Engineer: The target is diphthamide biosynthesis protein 3, from Eutheria: MAVFHDEVEIEDFQYDDSDSYFYPRPCGDNFCITKEDLENGEDVATCPSCSLIIKVIYDKDQFMCGGTVPAPSTNKELNAEEC

The starting antibody Fv is: VH: EVQLVQSGAEVKKPGSSVKVSCKASGGNFSKSYISWVRQAPGQGLEWMGGIIILYQKPNYAQKFQGRVTITADESTSTAYMELSSLRSEDTAVYYCARIEKGGDELHISWGQGTLVTVSS VL: NFMLTQPHSVSESPGKTVTISCTRSSGSINPNYLRWYQQRPGSAPTTVIYRGDQRPSGVPDRFSGSIDSSSNSASLTISGLKTEDEADYYCQSMDAYTDIFVFGGGTKLTVL

A model of the two together, with the target as the first chain:
């Protein structure tokens, strides 16, 4: 059983144009998971500066049907980067 | 080019509270961590806490838990630190520092400091 | 949590080299969180090293940082000392699990 530092909803991540999701840390680095990872059913984001992991909470079925889902009543996809 | 400008010096009575502001310009305020650090006269730097702006998620040093409140206003690009139940030992210069990732670099910039004097 | 221990003071002559140590009391020292700050009298701190050995733009290359895992310590080395290097120097790190930051006690560098 993996020991997670935290569990975070995918909607709380920042999405960038490199198809990666980031969750910032006080040290200035980010926990990261890629869109491809999510499409493959992964739910673990990693930090490049340490061995900590966080669990990503998301609808796996929605992602496995093509990744990003545009909702008509929101402009916030699972790649929710502020514009 | 990133600048942090803090509010002016304050003189406070014991038992009161102080709220210091830190206005940021340049960079992306929302993607920053703002740290608060104090320095008593003749003493070293002491970390008090900070805030991940985007998520409005503060964290605090155990010593200050319960007395310090750190907040941020994204619309004005301003972070705040409020310290309550002031004692003479809280006399210090209070600094904000901004940590922002820029590509492969890490940018750490400091405010000019705010002197808070606690005296009866 | 952990402590970062620095010498209280160091001194050296202009043109020479000084090394300031920063020893972590518990848990392994992690270069990615290790920072060095310079504070000249009456001024706010400035960052001279981040991520253990990286220099911000504008910091002279005579400032260098290193990590020694075997002694669980970091070092700031200043070569070609100048009188303007006279300042207090602080190391800083973070506990990766708790996101709590810790400063070293500070080292007063005197250039005589």
């Amino acid at each position: 059983m993996a020991v997670f530092h935290d569990e975070v909803e995918i909607e709380d991540f920042q999405y960038d144009d490199s198809d990666s999701y980031f969750y910032p840390r006080p040290c200035g680095d980010n926990f990261c998971i890629t869109k491809e990872d999510l499409e493959n059913g992964e739910d673990v984001a990693t930090c490049p500066s340490c061995s900590l992991i966080i669990k990503v909470i998301y609808d796996k079925d929605q992602f496995m049907c093509g990744g990003t889902v545009p909702a008509p009543s929101t402009n916030k996809e699972l790649n929710a980067e502020e514009c | 080019e990133v600048q942090l400008v803090q509010s002016g010096a304050e003189v406070k009575k014991p038992g009161s509270s102080v709220k210091v502001s830190c206005k940021a310009s340049g960079g992306n305020f929302s993607k920053s961590y703002i740290s608060w650090v104090r320095q008593a006269p003749g003493q070293g730097l002491e970390w008090m806490g900070g805030i991940i702006i985007l998520y409005q998620k503060p964290n605090y040093a155990q010593k200050f838990q319960g007395r310090v409140t750190i907040t941020a206003d994204e619309s004005t690009s301003t972070a705040y630190m409020e310290l309550s139940s002031l004692r003479s030992e809280d006399t210090a210069v209070y600094y904000c520092a901004r940590i922002e990732k820029g590509g492969d670099e890490l940018h750490i910039s400091w405010g000019q400091g705010t002197l808070v004097t606690v005296s009866s | 949590n952990f402590m970062l221990t620095q010498p209280h003071s160091v001194s050296e002559s202009p043109g020479k080299t000084v090394t300031i140590s920063c020893t972590r009391s518990s848990g392994s020292i992690n270069p990615n969180y290790l920072r060095w700050y310079q504070q000249r009298p009456g001024s706010a701190p400035t960052t001279v090293i981040y991520r253990g050995d990286q220099r911000p733009s504008g910091v002279p290359d005579r400032f260098s940082g290193s990590i020694d895992s075997s002694s669980n310590s970091a070092s700031l080395t200043i070569s070609g000392l100048k009188t303007e290097d006279e300042a207090d120097y602080y190391c800083q790190s973070m506990d990766a699990y708790t996101d709590i930051f810790v400063f070293g006690g500070g080292t007063k560098l005197t250039v005589l």

Analyst: Every structure and binding effect discussed here is a computational prediction, not a measurement.

Engineer: Numbering each chain sequentially, with H: for heavy, L: for light and no prefix for the target, take H:lysine 101 to glutamate with L:phenylalanine 101 to isoleucine. Does the binder become less sticky?

Analyst: Yes, it is predicted to be far less sticky, so the start remains the working design. Beforehand, H:Lys101 in CDR-H3 grazes target Gly28, Asp29 and Asn30, while L:Phe101 in CDR-L3 rests on Pro26. The mutant cannot be placed reliably. An acid near Asp29 or the missing ring could be responsible.

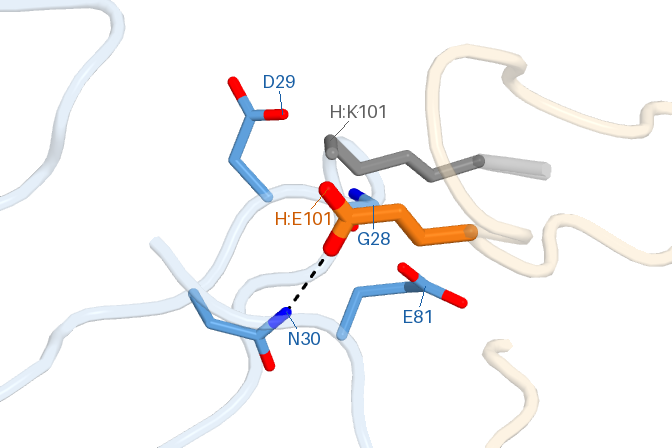
H:lysine 101 to glutamate near target Gly28, Asp29 and Asn30, with the old side chain gray, the new one orange and the target blue. Dashes in these pictures mark polar contacts in a single prediction; a bond that most other predictions lack is treated as absent in the text.

Engineer: Is L:alanine 96 to glutamine likely to make the binder stickier?

Analyst: No, predicted binding is about unchanged, and alanine stays. This CDR-L3 residue hydrogen-bonds to target Arg25 through its backbone, which either amino acid can do. Glutamine also reaches Leu52, to no evident benefit.

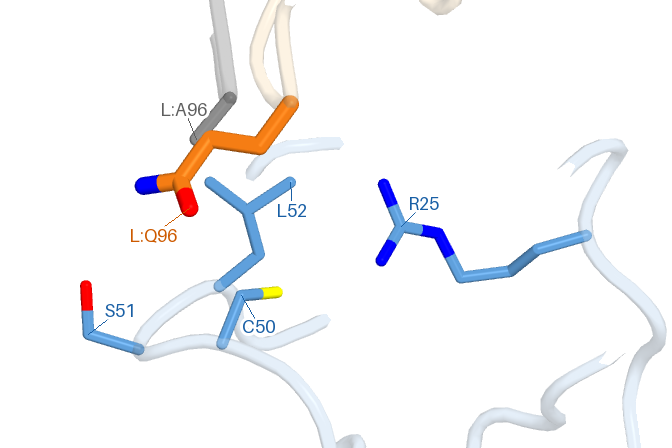
L:alanine 96 to glutamine beside target Arg25, Cys50 and Leu52.

Engineer: Does H:tyrosine 33 to glycine with H:tyrosine 55 to valine help or hurt?

Analyst: It hurts predicted binding, so neither is kept. H:Tyr33 in CDR-H1 lies against target Pro26. H:Tyr55 in CDR-H2 covers Asp12, Tyr23 and Pro24 and hydrogen-bonds to the Asp12 backbone. Removing both rings probably sacrifices buried surface, but the mutant's placement is too uncertain to tell.

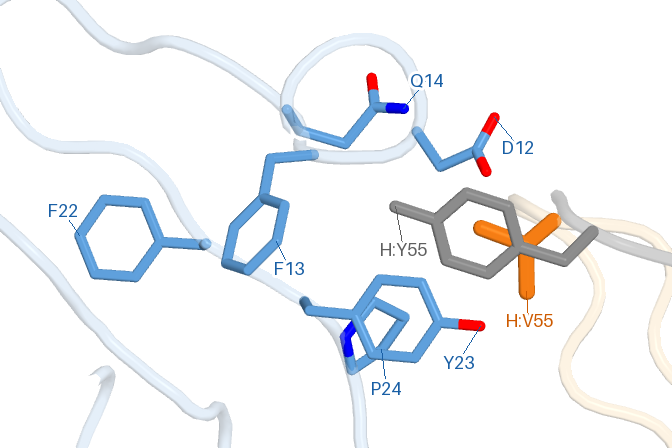
H:tyrosine 55 to valine near target Asp12, Tyr23 and Pro24.

Engineer: Before I order H:isoleucine 52 to threonine, L:proline 31 to serine and L:glutamine 54 to lysine together, do they hurt binding?

Analyst: No, the prediction is essentially neutral, and the working design stands. H:Ile52 in CDR-H2 presses on target Pro26, whereas the smaller, polar threonine only brushes Pro24 and Pro26. The other two positions, in CDR-L1 and CDR-L2, make no lasting target contact before or after.

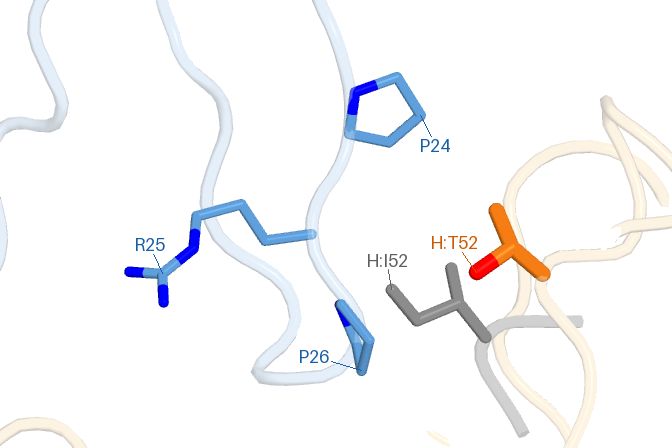
H:isoleucine 52 to threonine beside target Pro24, Arg25 and Pro26.

Engineer: With H:isoleucine 52 to valine, does the binder become less sticky?

Analyst: No, it is modelled as about equally sticky, so isoleucine stays. Valine is one carbon smaller but still meets target Pro26. A salt bridge also appears between H:Lys101 and Asp29, without a net gain.

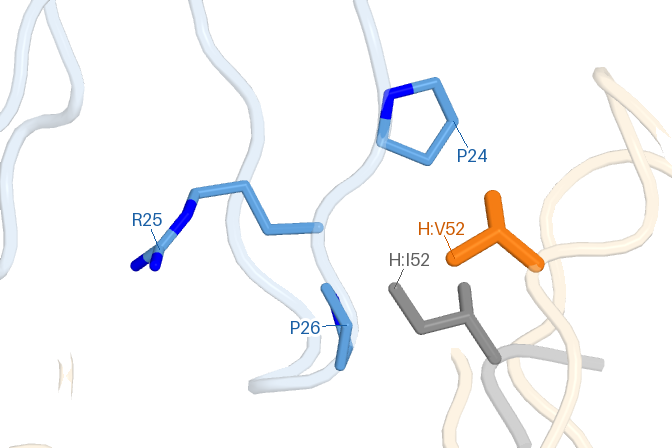
H:isoleucine 52 to valine beside target Pro24, Arg25 and Pro26.

Engineer: Is combining H:isoleucine 52 to leucine, H:tyrosine 55 to leucine and L:tyrosine 97 to isoleucine likely to make it stickier?

Analyst: Yes, it is predicted to be stickier, and this becomes the working design. H:Leu52 spans target Pro24, Arg25 and Pro26, where isoleucine meets only Pro26. H:Leu55 keeps Tyr23 and Pro24 but gives up Asp12, and neighbouring H:Leu54 gains Leu78. In CDR-L3, L:Tyr97 skims His5 and target Leu52, and isoleucine skims only His5. Leucine's branching may fit the proline-rich stretch better, but no single swap can take the credit.

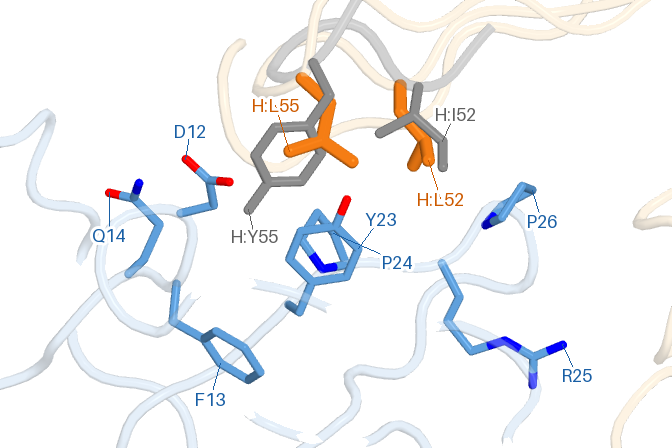
H:tyrosine 55 to leucine and H:isoleucine 52 to leucine near target Asp12 and Tyr23 through Pro26.

Engineer: Does H:tyrosine 33 to isoleucine help or hurt?

Analyst: It hurts in the prediction, so tyrosine stays. Isoleucine still touches target Pro26, but H:Leu54 loses Leu78, and H:Lys101 loses a hydrogen bond to the Glu82 backbone. Aromatic faces stack well on proline rings, which may explain the preference.

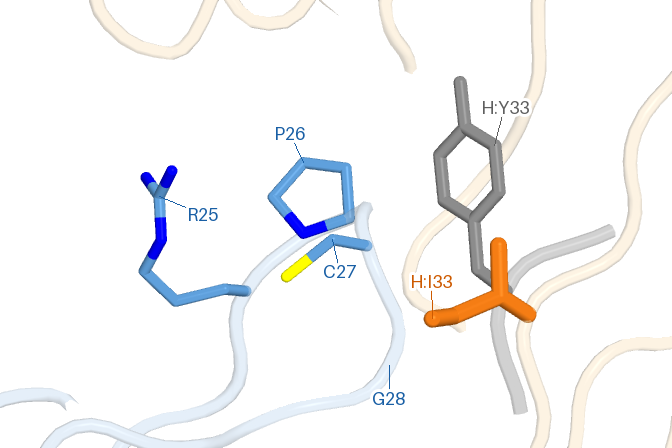
H:tyrosine 33 to isoleucine beside target Pro26 and Cys27.

Engineer: Before L:isoleucine 97 to tyrosine goes on the order sheet, does it hurt binding?

Analyst: No, it actually helps predicted binding, and the starting residue rejoins the working design. Where isoleucine only grazes target His5, tyrosine settles against it and adds a backbone hydrogen bond. L:Tyr33 in CDR-L1 gains packing and a hydrogen bond with Ser49, though H:Leu54 loses Leu78. This suggests the earlier gain comes from the heavy-chain pair.

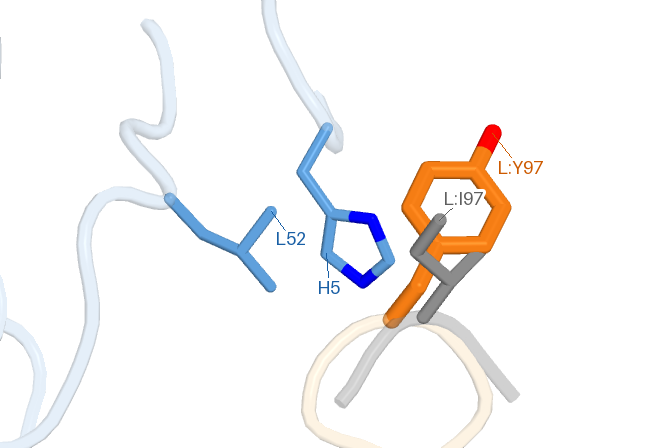
L:isoleucine 97 to tyrosine near target His5 and Leu52.

Engineer: With H:isoleucine 99 to phenylalanine, does the binder become less sticky?

Analyst: Yes, far less sticky by prediction, so the swap is dropped. H:Ile99 in CDR-H3 lightly touches target Pro26, Cys27 and Gly28. Phenylalanine brushes only Pro26, and H:Leu106 comes off Gly28. The bulky ring plausibly displaces the loop.

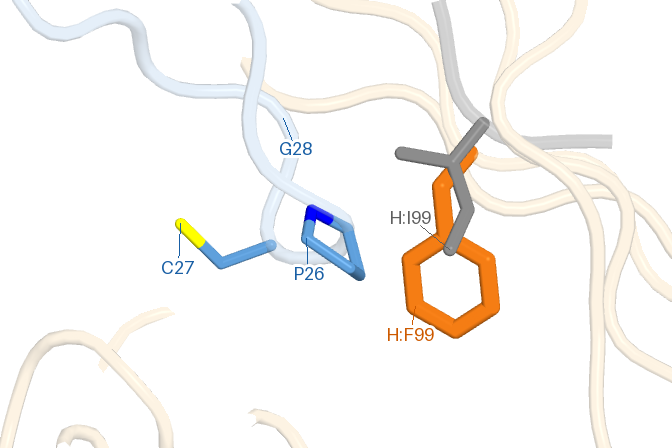
H:isoleucine 99 to phenylalanine beside target Pro26, Cys27 and Gly28.

Engineer: Is H:leucine 55 to glycine likely to make it stickier?

Analyst: No, it is expected to be less sticky, and leucine stays. Glycine gives up target Tyr23 and Pro24 for a faint touch on Asp12. H:Leu54 picks up Asp12 and Phe13, and H:Lys57 pairs with Asp6, but L:Asn30 and L:Tyr33 both let go of Ser49. Without this hydrophobic support, the binder seems to shift.

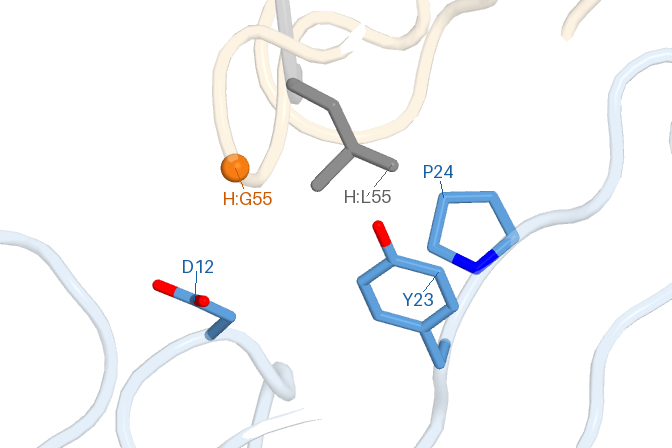
H:leucine 55 to glycine near target Asp12, Tyr23 and Pro24.

Engineer: Does H:lysine 101 to isoleucine with L:aspartate 99 to glutamate help or hurt?

Analyst: It helps computed binding, and both enter the working design. Lysine makes only glancing contacts, whereas H:Ile101 sits against target Pro24 and Gly28. H:Gly102 gains a backbone-to-backbone hydrogen bond with Gly28, while H:Leu106 leaves that residue. In CDR-L3, glutamate keeps aspartate's salt bridge to Arg25 and its contact with Pro26. The visible changes centre on CDR-H3, but either swap could contribute.

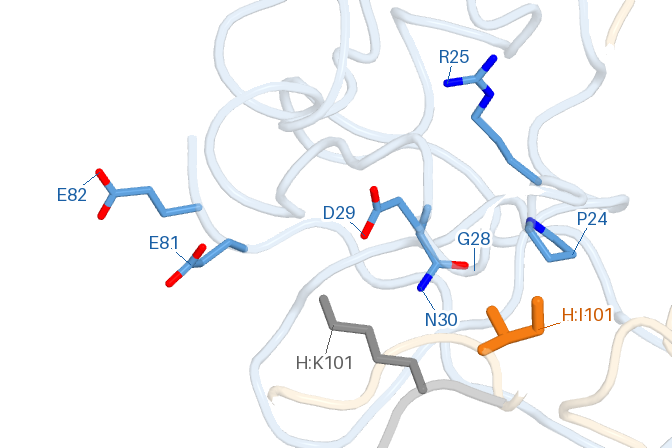
H:lysine 101 to isoleucine near target Pro24, Gly28 and Asp29.

Engineer: Before I order L:glutamate 99 to arginine, does it hurt binding?

Analyst: Yes, predicted binding suffers badly, so glutamate stays. The swap replaces the acidic partner of target Arg25 with another positive charge. No dependable bound arrangement emerges, so repulsion is only an inference.

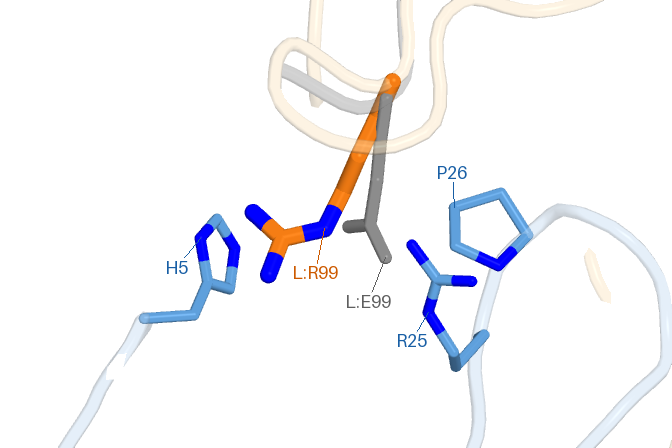
L:glutamate 99 to arginine beside target His5, Arg25 and Pro26.

Engineer: With H:isoleucine 101 to valine, does the binder become less sticky?

Analyst: Yes, it is modelled as less sticky, and isoleucine is retained. Valine holds target Gly28 but loses Pro24, apparently being too short to bridge the two.

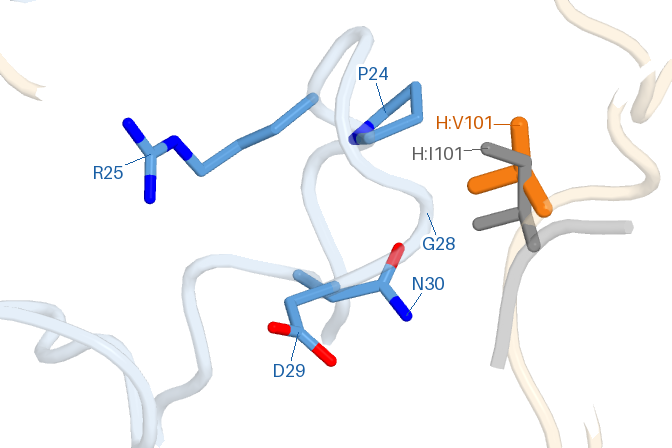
H:isoleucine 101 to valine near target Pro24 and Gly28.

Engineer: Is L:phenylalanine 101 to tyrosine likely to make it stickier?

Analyst: No, expected binding is about the same, so phenylalanine stays. Both rings rest on target Pro26, and tyrosine adds a hydrogen bond to its backbone. L:Met94 also gains Pro26, but L:Tyr97 loses its hydrogen bond to His5. These changes may cancel.

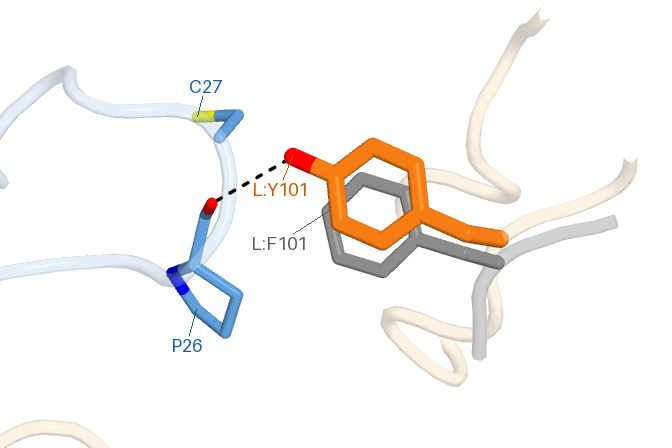
L:phenylalanine 101 to tyrosine beside target Pro26 and Cys27.

Engineer: Does H:isoleucine 99 to alanine help or hurt?

Analyst: Neither, by prediction, and the working design is unchanged. Alanine sheds the faint contacts with target Pro26, Cys27 and Gly28 at little cost. Given the phenylalanine mutant, this position seems to tolerate shrinking much better than added bulk.

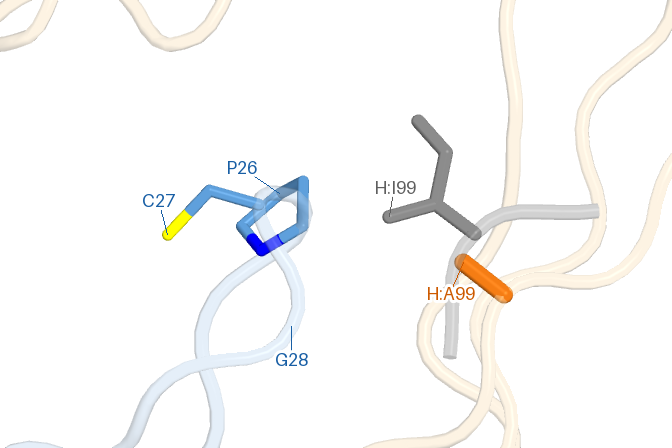
H:isoleucine 99 to alanine near target Pro26, Cys27 and Gly28.

Engineer: Before I put H:isoleucine 101 to tyrosine on the order sheet, does it hurt binding?

Analyst: Yes, computed binding suffers, so isoleucine stays. Tyrosine keeps target Pro24 and Gly28 and adds Leu78, but the backbone hydrogen bonds from H:Gly102 to Gly28 and from L:Tyr97 to His5 disappear. The larger ring may push those backbones out of alignment.

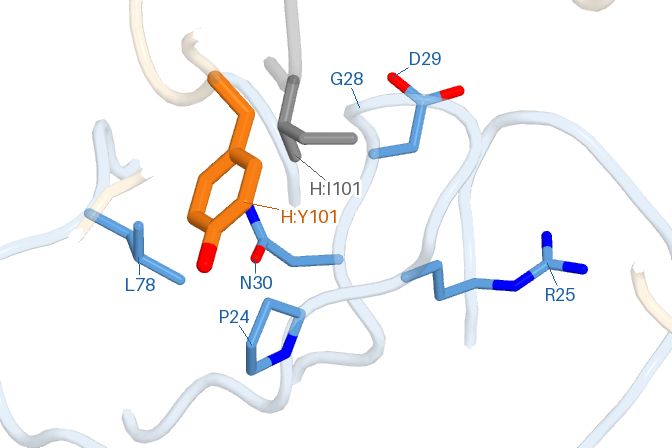
H:isoleucine 101 to tyrosine near target Pro24, Gly28 and Leu78.

Engineer: Which design is best overall?

Analyst: The one carrying H:Leu52, H:Leu55, H:Ile101 and L:Glu99. It is predicted to bind far better than the start, with a confidently modelled interface: VH: EVQLVQSGAEVKKPGSSVKVSCKASGGNFSKSYISWVRQAPGQGLEWMGGILILLQKPNYAQKFQGRVTITADESTSTAYMELSSLRSEDTAVYYCARIEIGGDELHISWGQGTLVTVSS VL: NFMLTQPHSVSESPGKTVTISCTRSSGSINPNYLRWYQQRPGSAPTTVIYRGDQRPSGVPDRFSGSIDSSSNSASLTISGLKTEDEADYYCQSMDAYTEIFVFGGGTKLTVL

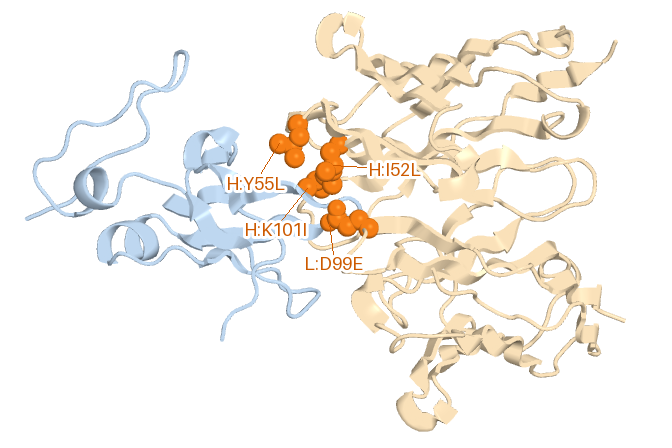
The whole final complex, target pale blue and binder pale orange, with side chains that differ from the start as orange spheres.

Engineer: What does this target want from a binder?

Analyst: The predictions favor a close hydrophobic fit around target Tyr23 through Gly28. That means aromatic rings at H:33 and L:101 against Pro26, leucines together at H:52 and H:55, and isoleucine at H:101, which reaches Pro24 while letting H:Gly102 bond to Gly28.

They also favor an acid at L:99 facing Arg25 and tyrosine at L:97 against His5. In the final model, L:Asn30, L:Asn32 and L:Tyr33 hydrogen-bond to Ser49, L:Arg35 bonds to the Cys27 backbone, and L:Arg51 pairs with Asp29, although no swap probes those positions.

The things to avoid are a positive charge at L:99, a bulky ring at H:99, losing the ring at H:33 or the side chain at H:55, and going smaller or much larger than isoleucine at H:101.